Researcher: The target is the acetolactate synthase small subunit from Pyrobaculum, possibly just one domain of it: MWRISAILPKSLDGLGRLVAITRRAKVEVLKMTVTTNDMRTYNVVLEIRGEPDEVNWLVAKLDKLPEILSIEQINIGP

The starting nanobody, numbered sequentially along its chain, is: QVQLQESGGGLVQPGGSLRLSCTASESLKKFSAMGWYRQISGKERELVARIYNHKGITDYSDSVKGRFTITRDNTKNTVYLQMNSLKRGDTAVYYCNAQEIKGFDVEQIWGQGTQVTVSS

Backbone model:
Amino acid sequence: MWRISAILPKSLDGLGRLVAITRRAKVEVLKMTVTTNDMRTYNVVLEIRGEPDEVNWLVAKLDKLPEILSIEQINIGP
Amino acid sequence: QVQLQESGGGLVQPGGSLRLSCTASESLKKFSAMGWYRQISGKERELVARIYNHKGITDYSDSVKGRFTITRDNTKNTVYLQMNSLKRGDTAVYYCNAQEIKGFDVEQIWGQGTQVTVSS
């Protein structure tokens, strides 16, 4: 099981693109949170199940979006 | 525990320049972002400038765009704010800030603040 954390500008359009790309990945989304601490950016956290190759593909696709300010992934076990 | 040490504040005339420094007690790579906020007397703390460590993308408040520049030196664990063309309205306490993502939370780490006073 994996956690993906991303920061993007506070924009529903950007959030929509993140979801659209996530939909294309062959992963199971178990939890998604969207928060803002500064009224300028969203902090988006996904907890997912998927093969490492699919998770790496998802992170790489999201990272290519110019609005993705920060992204990381962490393996959190089964 | 992470600590942020600020320096470079002081008194300057309108049109002058100052450079603020903020040194972290840990590698800057630990943080998702670092930057500067300020508190103008009688107002809430507001973002001035921020740099995101992953891609080096910067974000500035509209009031400082074109006048202030944020940079970082990962080898010195230091973030700088170059403040040019200072105005009386820039008078504030400036706080260094670091953001660390911990699970579903974004933790904020603050420096003690440094006074910048723009006066003739």

Modeller: All structures and changes in binding here are computed predictions, with no measurement to confirm them.

Researcher: What does Y52->F + G103->A + F104->G do to the nanobody?

Modeller: It scores about level with the start, which remains the working design. In CDR2, F52 keeps the tyrosine's contact with target L69 but not I7. In CDR3, A103 only grazes target R3. Removing the ring at 104 gives up packing on target K31, T33, V45 and E47, though the glycine's new backbone hydrogen bond to target N43 may compensate.

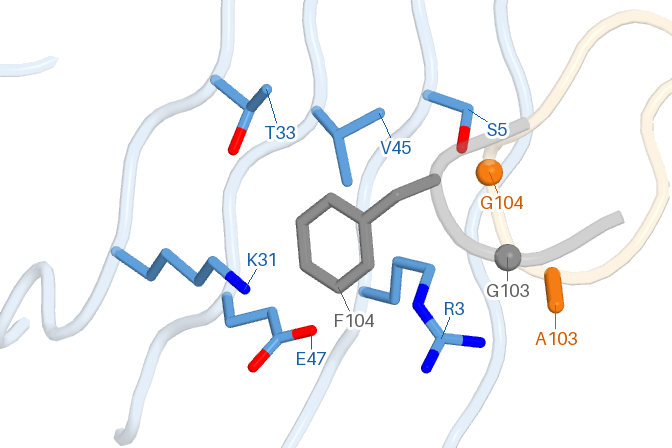
F104->G and G103->A near target R3, S5, K31, T33, V45 and E47, with old side chains gray, new ones orange and target residues blue. These views use one predicted model apiece and draw its polar contacts as dashes; the text goes by what most predictions agree on, which may be fewer bonds.

Researcher: How about S32->R + Y52->G + D59->S?

Modeller: Computed binding drops sharply, and the model cannot place the nanobody reliably. S32 in CDR1 only brushes the target, but Y52 rests on target I7 and L69, and D59 in CDR2 forms a salt bridge with target R40. Losing both the ring and the charge could explain it, as could crowding by the arginine.

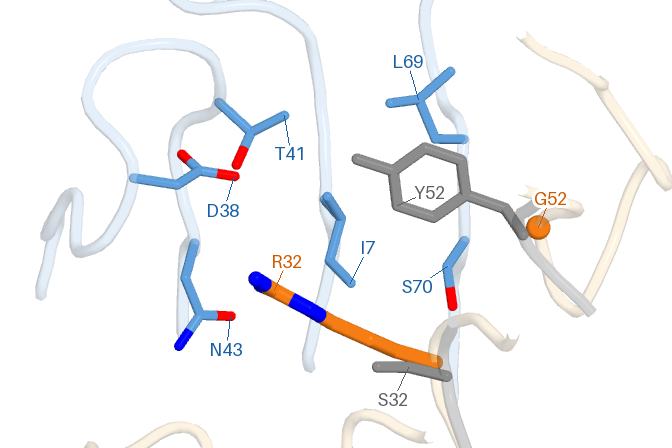
S32->R and Y52->G with target I7, D38, T41, N43, L69 and S70.

Researcher: And with leucines, Y52->L + D59->L?

Modeller: This scores far below the working design, again without a dependable pose. Leucine is hydrophobic, but it lacks the flat face that tyrosine offers target I7 and L69, and it cannot pair with the charge of target R40. Either loss may be responsible.

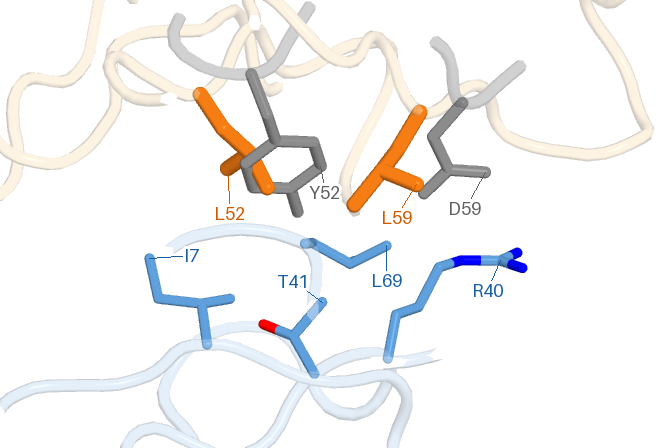
Y52->L and D59->L beside target I7, R40, T41 and L69.

Researcher: What comes of K55->M + I57->V + F104->K?

Modeller: It is expected to be a weaker binder. K55 in CDR2 forms a salt bridge with target D63 and hydrogen bonds to the backbone of D63, L65 and I68, where a helix runs into a loop. Methionine has no charged amine and only skims that loop. V57 still meets target L69. K104 pairs with target E47 but sits near the like charges of R3 and K31. Both changes of charge are plausible costs.

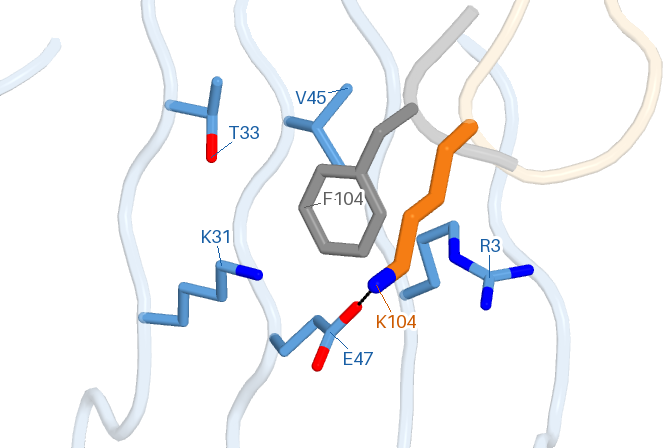
F104->K among target R3, K31, T33, V45 and E47.

Researcher: What about S32->T + Y52->F?

Modeller: Computed binding goes up a great deal, and this becomes the working design. The contacts hardly explain so large a gain. T32 brushes target I7 and S70 as serine does, and F52 covers the same I7 and L69 as tyrosine. The backbone of framework Y60 gains a hydrogen bond to target R40, while some packing is lost elsewhere. An added methyl and a removed hydroxyl may suit this hydrophobic patch, but their effects can't be separated.

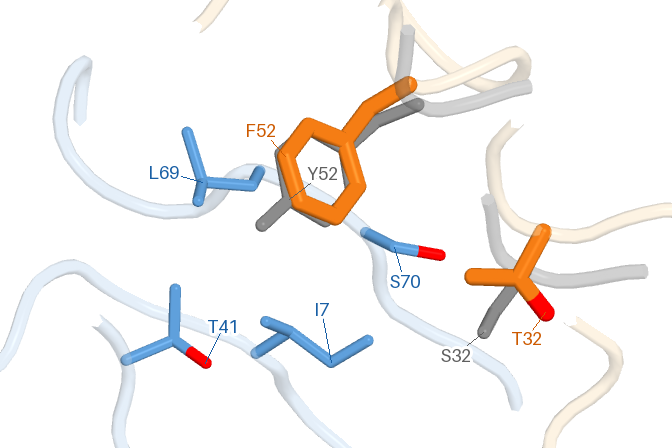
Y52->F and S32->T with target I7, T41, L69 and S70.

Researcher: On that design, how does Q99->E + I101->F in CDR3 fare?

Modeller: Computed binding is essentially unchanged, so neither mutation is kept. Position 99 has no lasting target contact with either residue. I101 touches target I7, whereas phenylalanine spreads across S5, A6, I7, S70 and E72. Nanobody Y60 loses its hydrogen bond to target R40, however, and the wider contact brings no net gain.

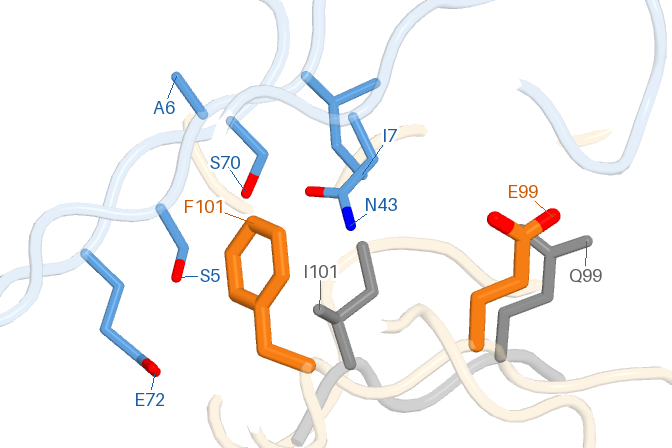
I101->F and Q99->E with target S5, A6, I7, N43, S70 and E72.

Researcher: What happens with D59->Y + F104->S?

Modeller: It scores far below the working design, with no trustworthy placement. Tyrosine cannot make the salt bridge to target R40, and serine is too small to cover target T33 and V45. Since an earlier candidate holds level with glycine at 104, I suspect position 59 more.

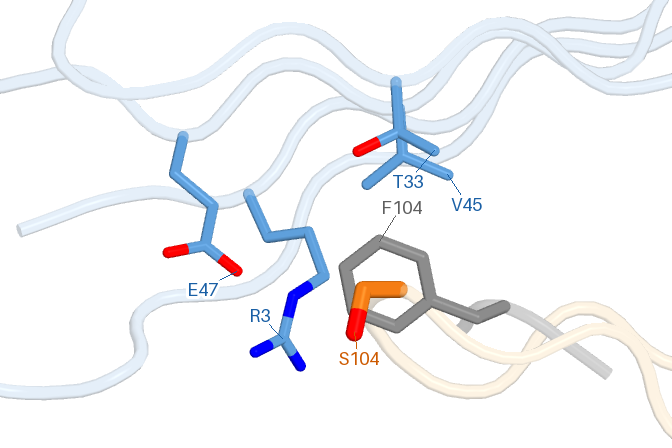
F104->S near target R3, T33, V45 and E47.

Researcher: And I57->V + I101->E?

Modeller: This is expected to be a much weaker binder. V57 preserves the packing on target L69, but E101 gives up the hydrophobic contact with target I7 and brings a negative charge close to target E72. Repulsion together with lost packing is the likely cause.

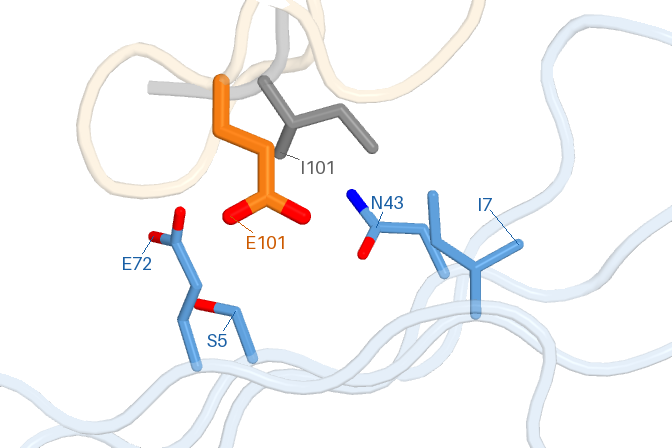
I101->E beside target S5, I7, N43 and E72.

Researcher: How does D59->G + I101->V + F104->L compare?

Modeller: Computed binding falls steeply, and the pose is uncertain. Valine and leucine stay hydrophobic, though they offer less surface to target I7 and to T33 and V45, respectively. Glycine removes the partner of target R40 altogether, which may matter more.

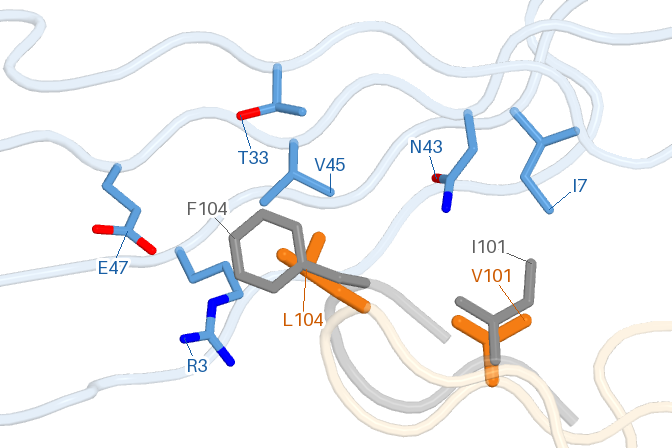
F104->L and I101->V, laid onto the working design's pose, with target R3, I7, T33, N43, V45 and E47.

Researcher: What about T32->P + I57->V?

Modeller: That scores well below the working design, a large drop. P32 still grazes target I7 and S70, and V57 still lies against L69. But nanobody K55 loses its salt bridge to target D63, and both it and H54 stop packing there, despite new hydrogen bonds from CDR2 to target L69 and S70. Proline's restricted backbone may shift the neighbouring loop.

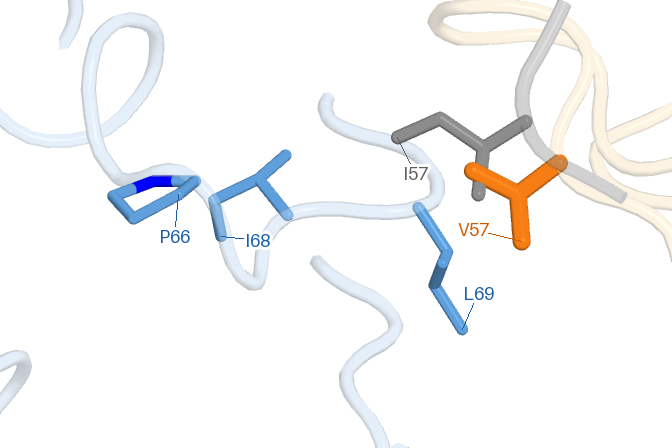
I57->V next to target P66, I68 and L69.

Researcher: What is the prediction for F52->N + I101->L + G103->T?

Modeller: A much weaker binder is expected, with no settled binding position. Asparagine puts a small polar group where the ring covers target I7 and L69. Leucine changes the shape facing I7, and threonine adds bulk where glycine skims target S5, N43 and V45. The lost ring is my main suspect, though it isn't isolated.

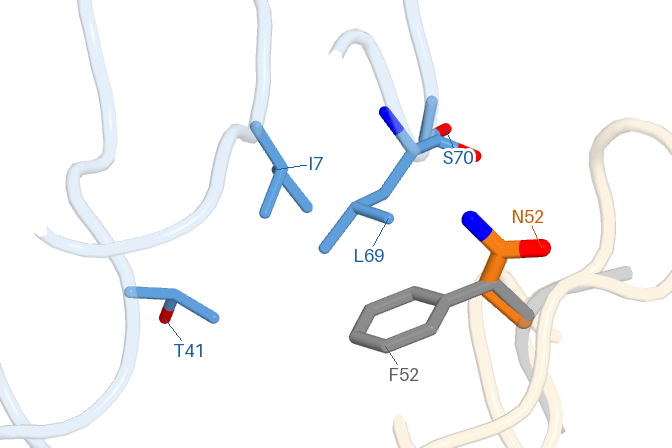
F52->N, laid onto the working design's pose, with target I7, T41, L69 and S70.

Researcher: How do the aromatics in K55->Y + D59->W do?

Modeller: Computed binding goes far down, and no reliable complex emerges. The pair removes the salt bridges to target D63 and R40, along with the lysine's hydrogen bonds to the target backbone. Large rings seem to be poor substitutes for complementary charges here.

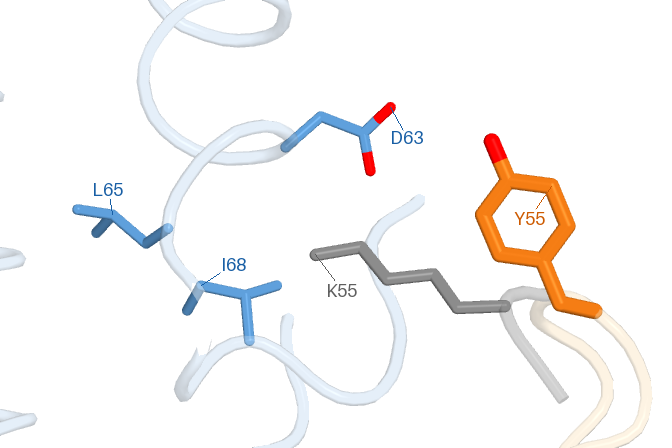
K55->Y facing target D63, L65 and I68.

Researcher: And F52->I + I101->Y + E107->L?

Modeller: It scores far below the working design and can't be positioned with confidence. E107 in CDR3 has no steady target contact to lose. Position 101 accommodates phenylalanine, although tyrosine's hydroxyl could be awkward there. Branched isoleucine at 52 may fit target I7 and L69 less well than a flat ring.

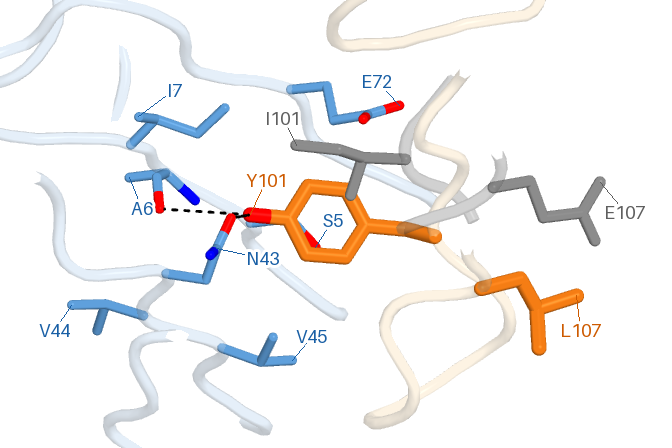
I101->Y and E107->L with target S5, A6, I7, N43, V44, V45 and E72.

Researcher: What does F52->M + D59->E give?

Modeller: Computed binding drops heavily, leaving the pose unresolved. Methionine keeps a hydrophobic group for target I7 and L69, and glutamate keeps a negative charge for target R40. That suggests shape or reach matters as well as chemical class at one or both positions.

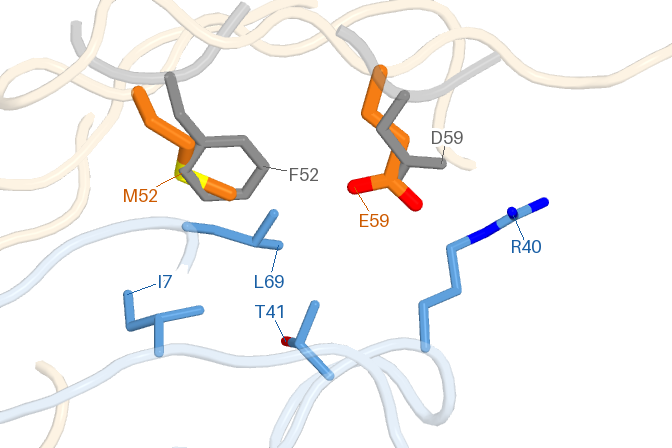
F52->M and D59->E beside target I7, R40, T41 and L69.

Researcher: What about R50->S alone, in CDR2?

Modeller: It is expected to be a far weaker binder. R50 forms a salt bridge with target D38 while lying near the like charge of target R40. Serine removes both interactions and touches target M39 instead. Nanobody Y37 picks up a hydrogen bond to D38, but framework L47 comes away from R40. The arginine's bridge appears to be worth more than any repulsion it brings.

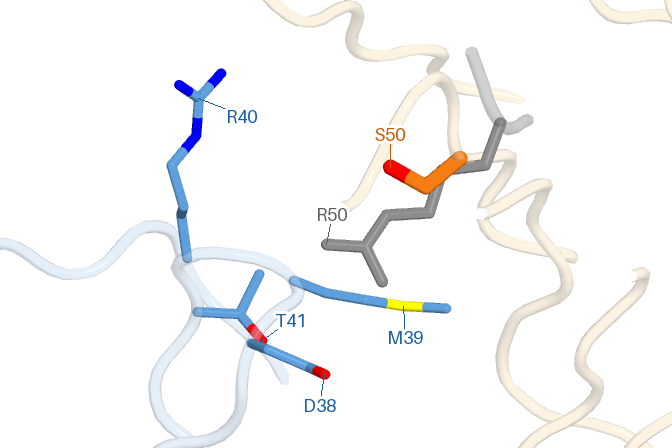
R50->S with target D38, M39, R40 and T41.

Researcher: How does F52->V + K55->T + I101->D turn out?

Modeller: It scores far below the working design, without a credible pose. Valine offers less cover for target I7 and L69, and short, neutral threonine can't reproduce lysine's bonds around target D63. Aspartate at 101 could repel target E72, as glutamate seems to. Any of these might contribute.

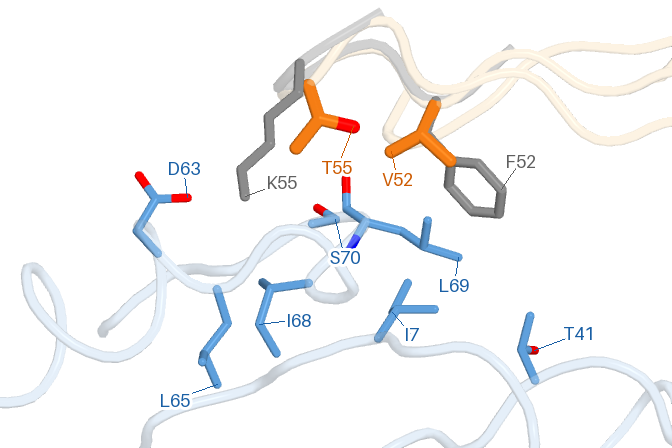
K55->T and F52->V, laid onto the working design's pose, with target I7, T41, D63, L65, I68, L69 and S70.

Researcher: And I57->V + E100->Q + I101->F?

Modeller: Computed binding goes up, making this the working design. V57 keeps its contact with target L69. F101 reaches beyond target I7 to S5, A6, S70, I71 and E72, bridging two strands, and nanobody T32 gains packing and a backbone hydrogen bond with S70. Q100 has no steady target contact but removes a negative charge. Since F101 only breaks even alongside Q99->E, the ring can't take sole credit, and the loop's charge may matter too.

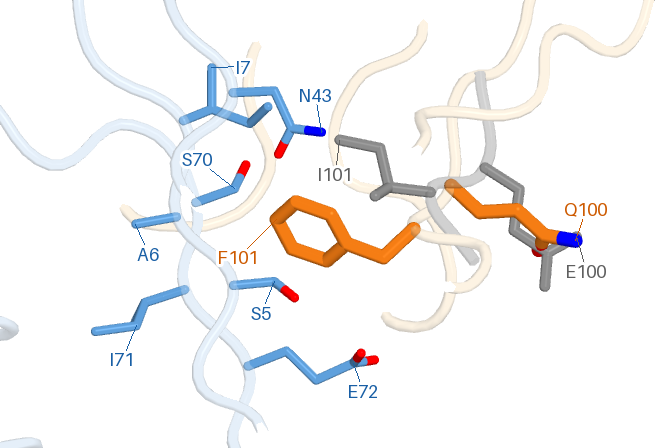
I101->F and E100->Q with target S5, A6, I7, N43, S70, I71 and E72.

Researcher: What does D105->E in CDR3 change?

Modeller: It scores about the same, so D105 stays. Both acids barely reach target N43, and the extra length finds no new partner.

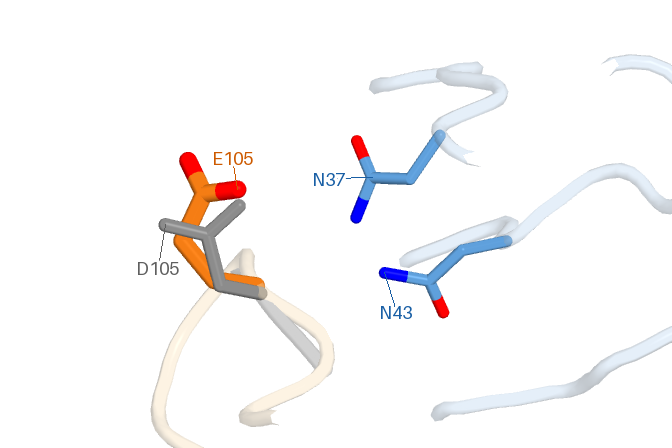
D105->E near target N37 and N43.

Researcher: How about N53->T in CDR2?

Modeller: This is expected to be a stronger binder, and it is carried forward. Asparagine hydrogen bonds to target S70, whereas threonine has no steady target contact. Meanwhile, nanobody K55 regains packing on target D63 that the working design lacks. Threonine may favor a better loop shape, though the contacts don't establish that. Giving up a hydrogen bond need not cost predicted binding.

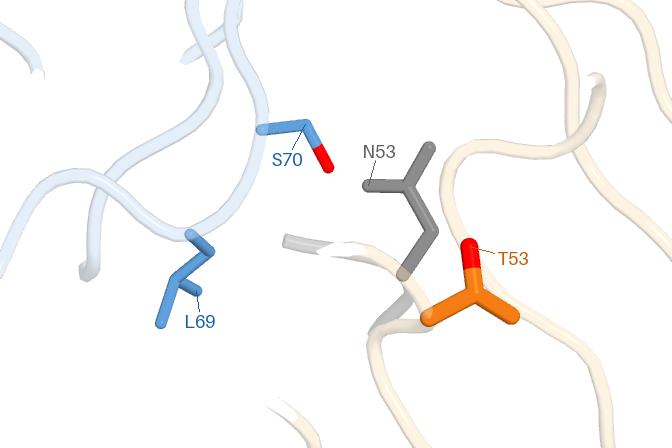
N53->T beside target L69 and S70.

Researcher: Which design is best overall?

Modeller: That one, which carries S32->T + Y52->F + N53->T + I57->V + E100->Q + I101->F. It scores far above the start and has a confidently modelled interface: QVQLQESGGGLVQPGGSLRLSCTASESLKKFTAMGWYRQISGKERELVARIFTHKGVTDYSDSVKGRFTITRDNTKNTVYLQMNSLKRGDTAVYYCNAQQFKGFDVEQIWGQGTQVTVSS

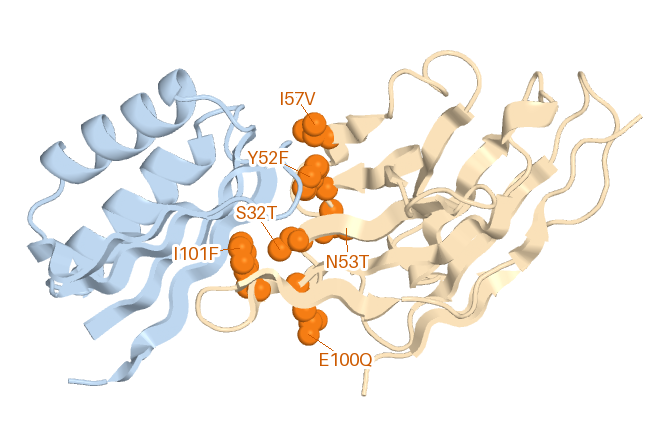
The final complex, with the target pale blue, the nanobody pale orange and side chains that differ from the start as orange spheres.

Researcher: So what does this target want from a binder?

Modeller: The predictions favor hydrophobic cover on its strands and matched charges around them. On the nanobody, that means phenylalanine at 52 and a small branched residue such as valine at 57 against target L69, with threonine at 32 beside target I7 and S70. Phenylalanine at 101 spans target S5 to I7 and S70 to E72. Nanobody F104 covers target K31, T33, V45 and E47, though its ring seems less essential. Threonine is preferred to asparagine at 53, and neutral glutamine at 100 may help.

For charges, they favor keeping nanobody R50 for target D38, D59 for target R40, and K55 for target D63 and the nearby backbone, with H54 also hydrogen bonding to D63. Only R50 is changed in isolation, so the case for the others rests on combined mutations. With the same caution, the predictions argue against a nonaromatic residue at 52, proline at 32, an acid at 101 near target E72, and any replacement that gives up those salt bridges.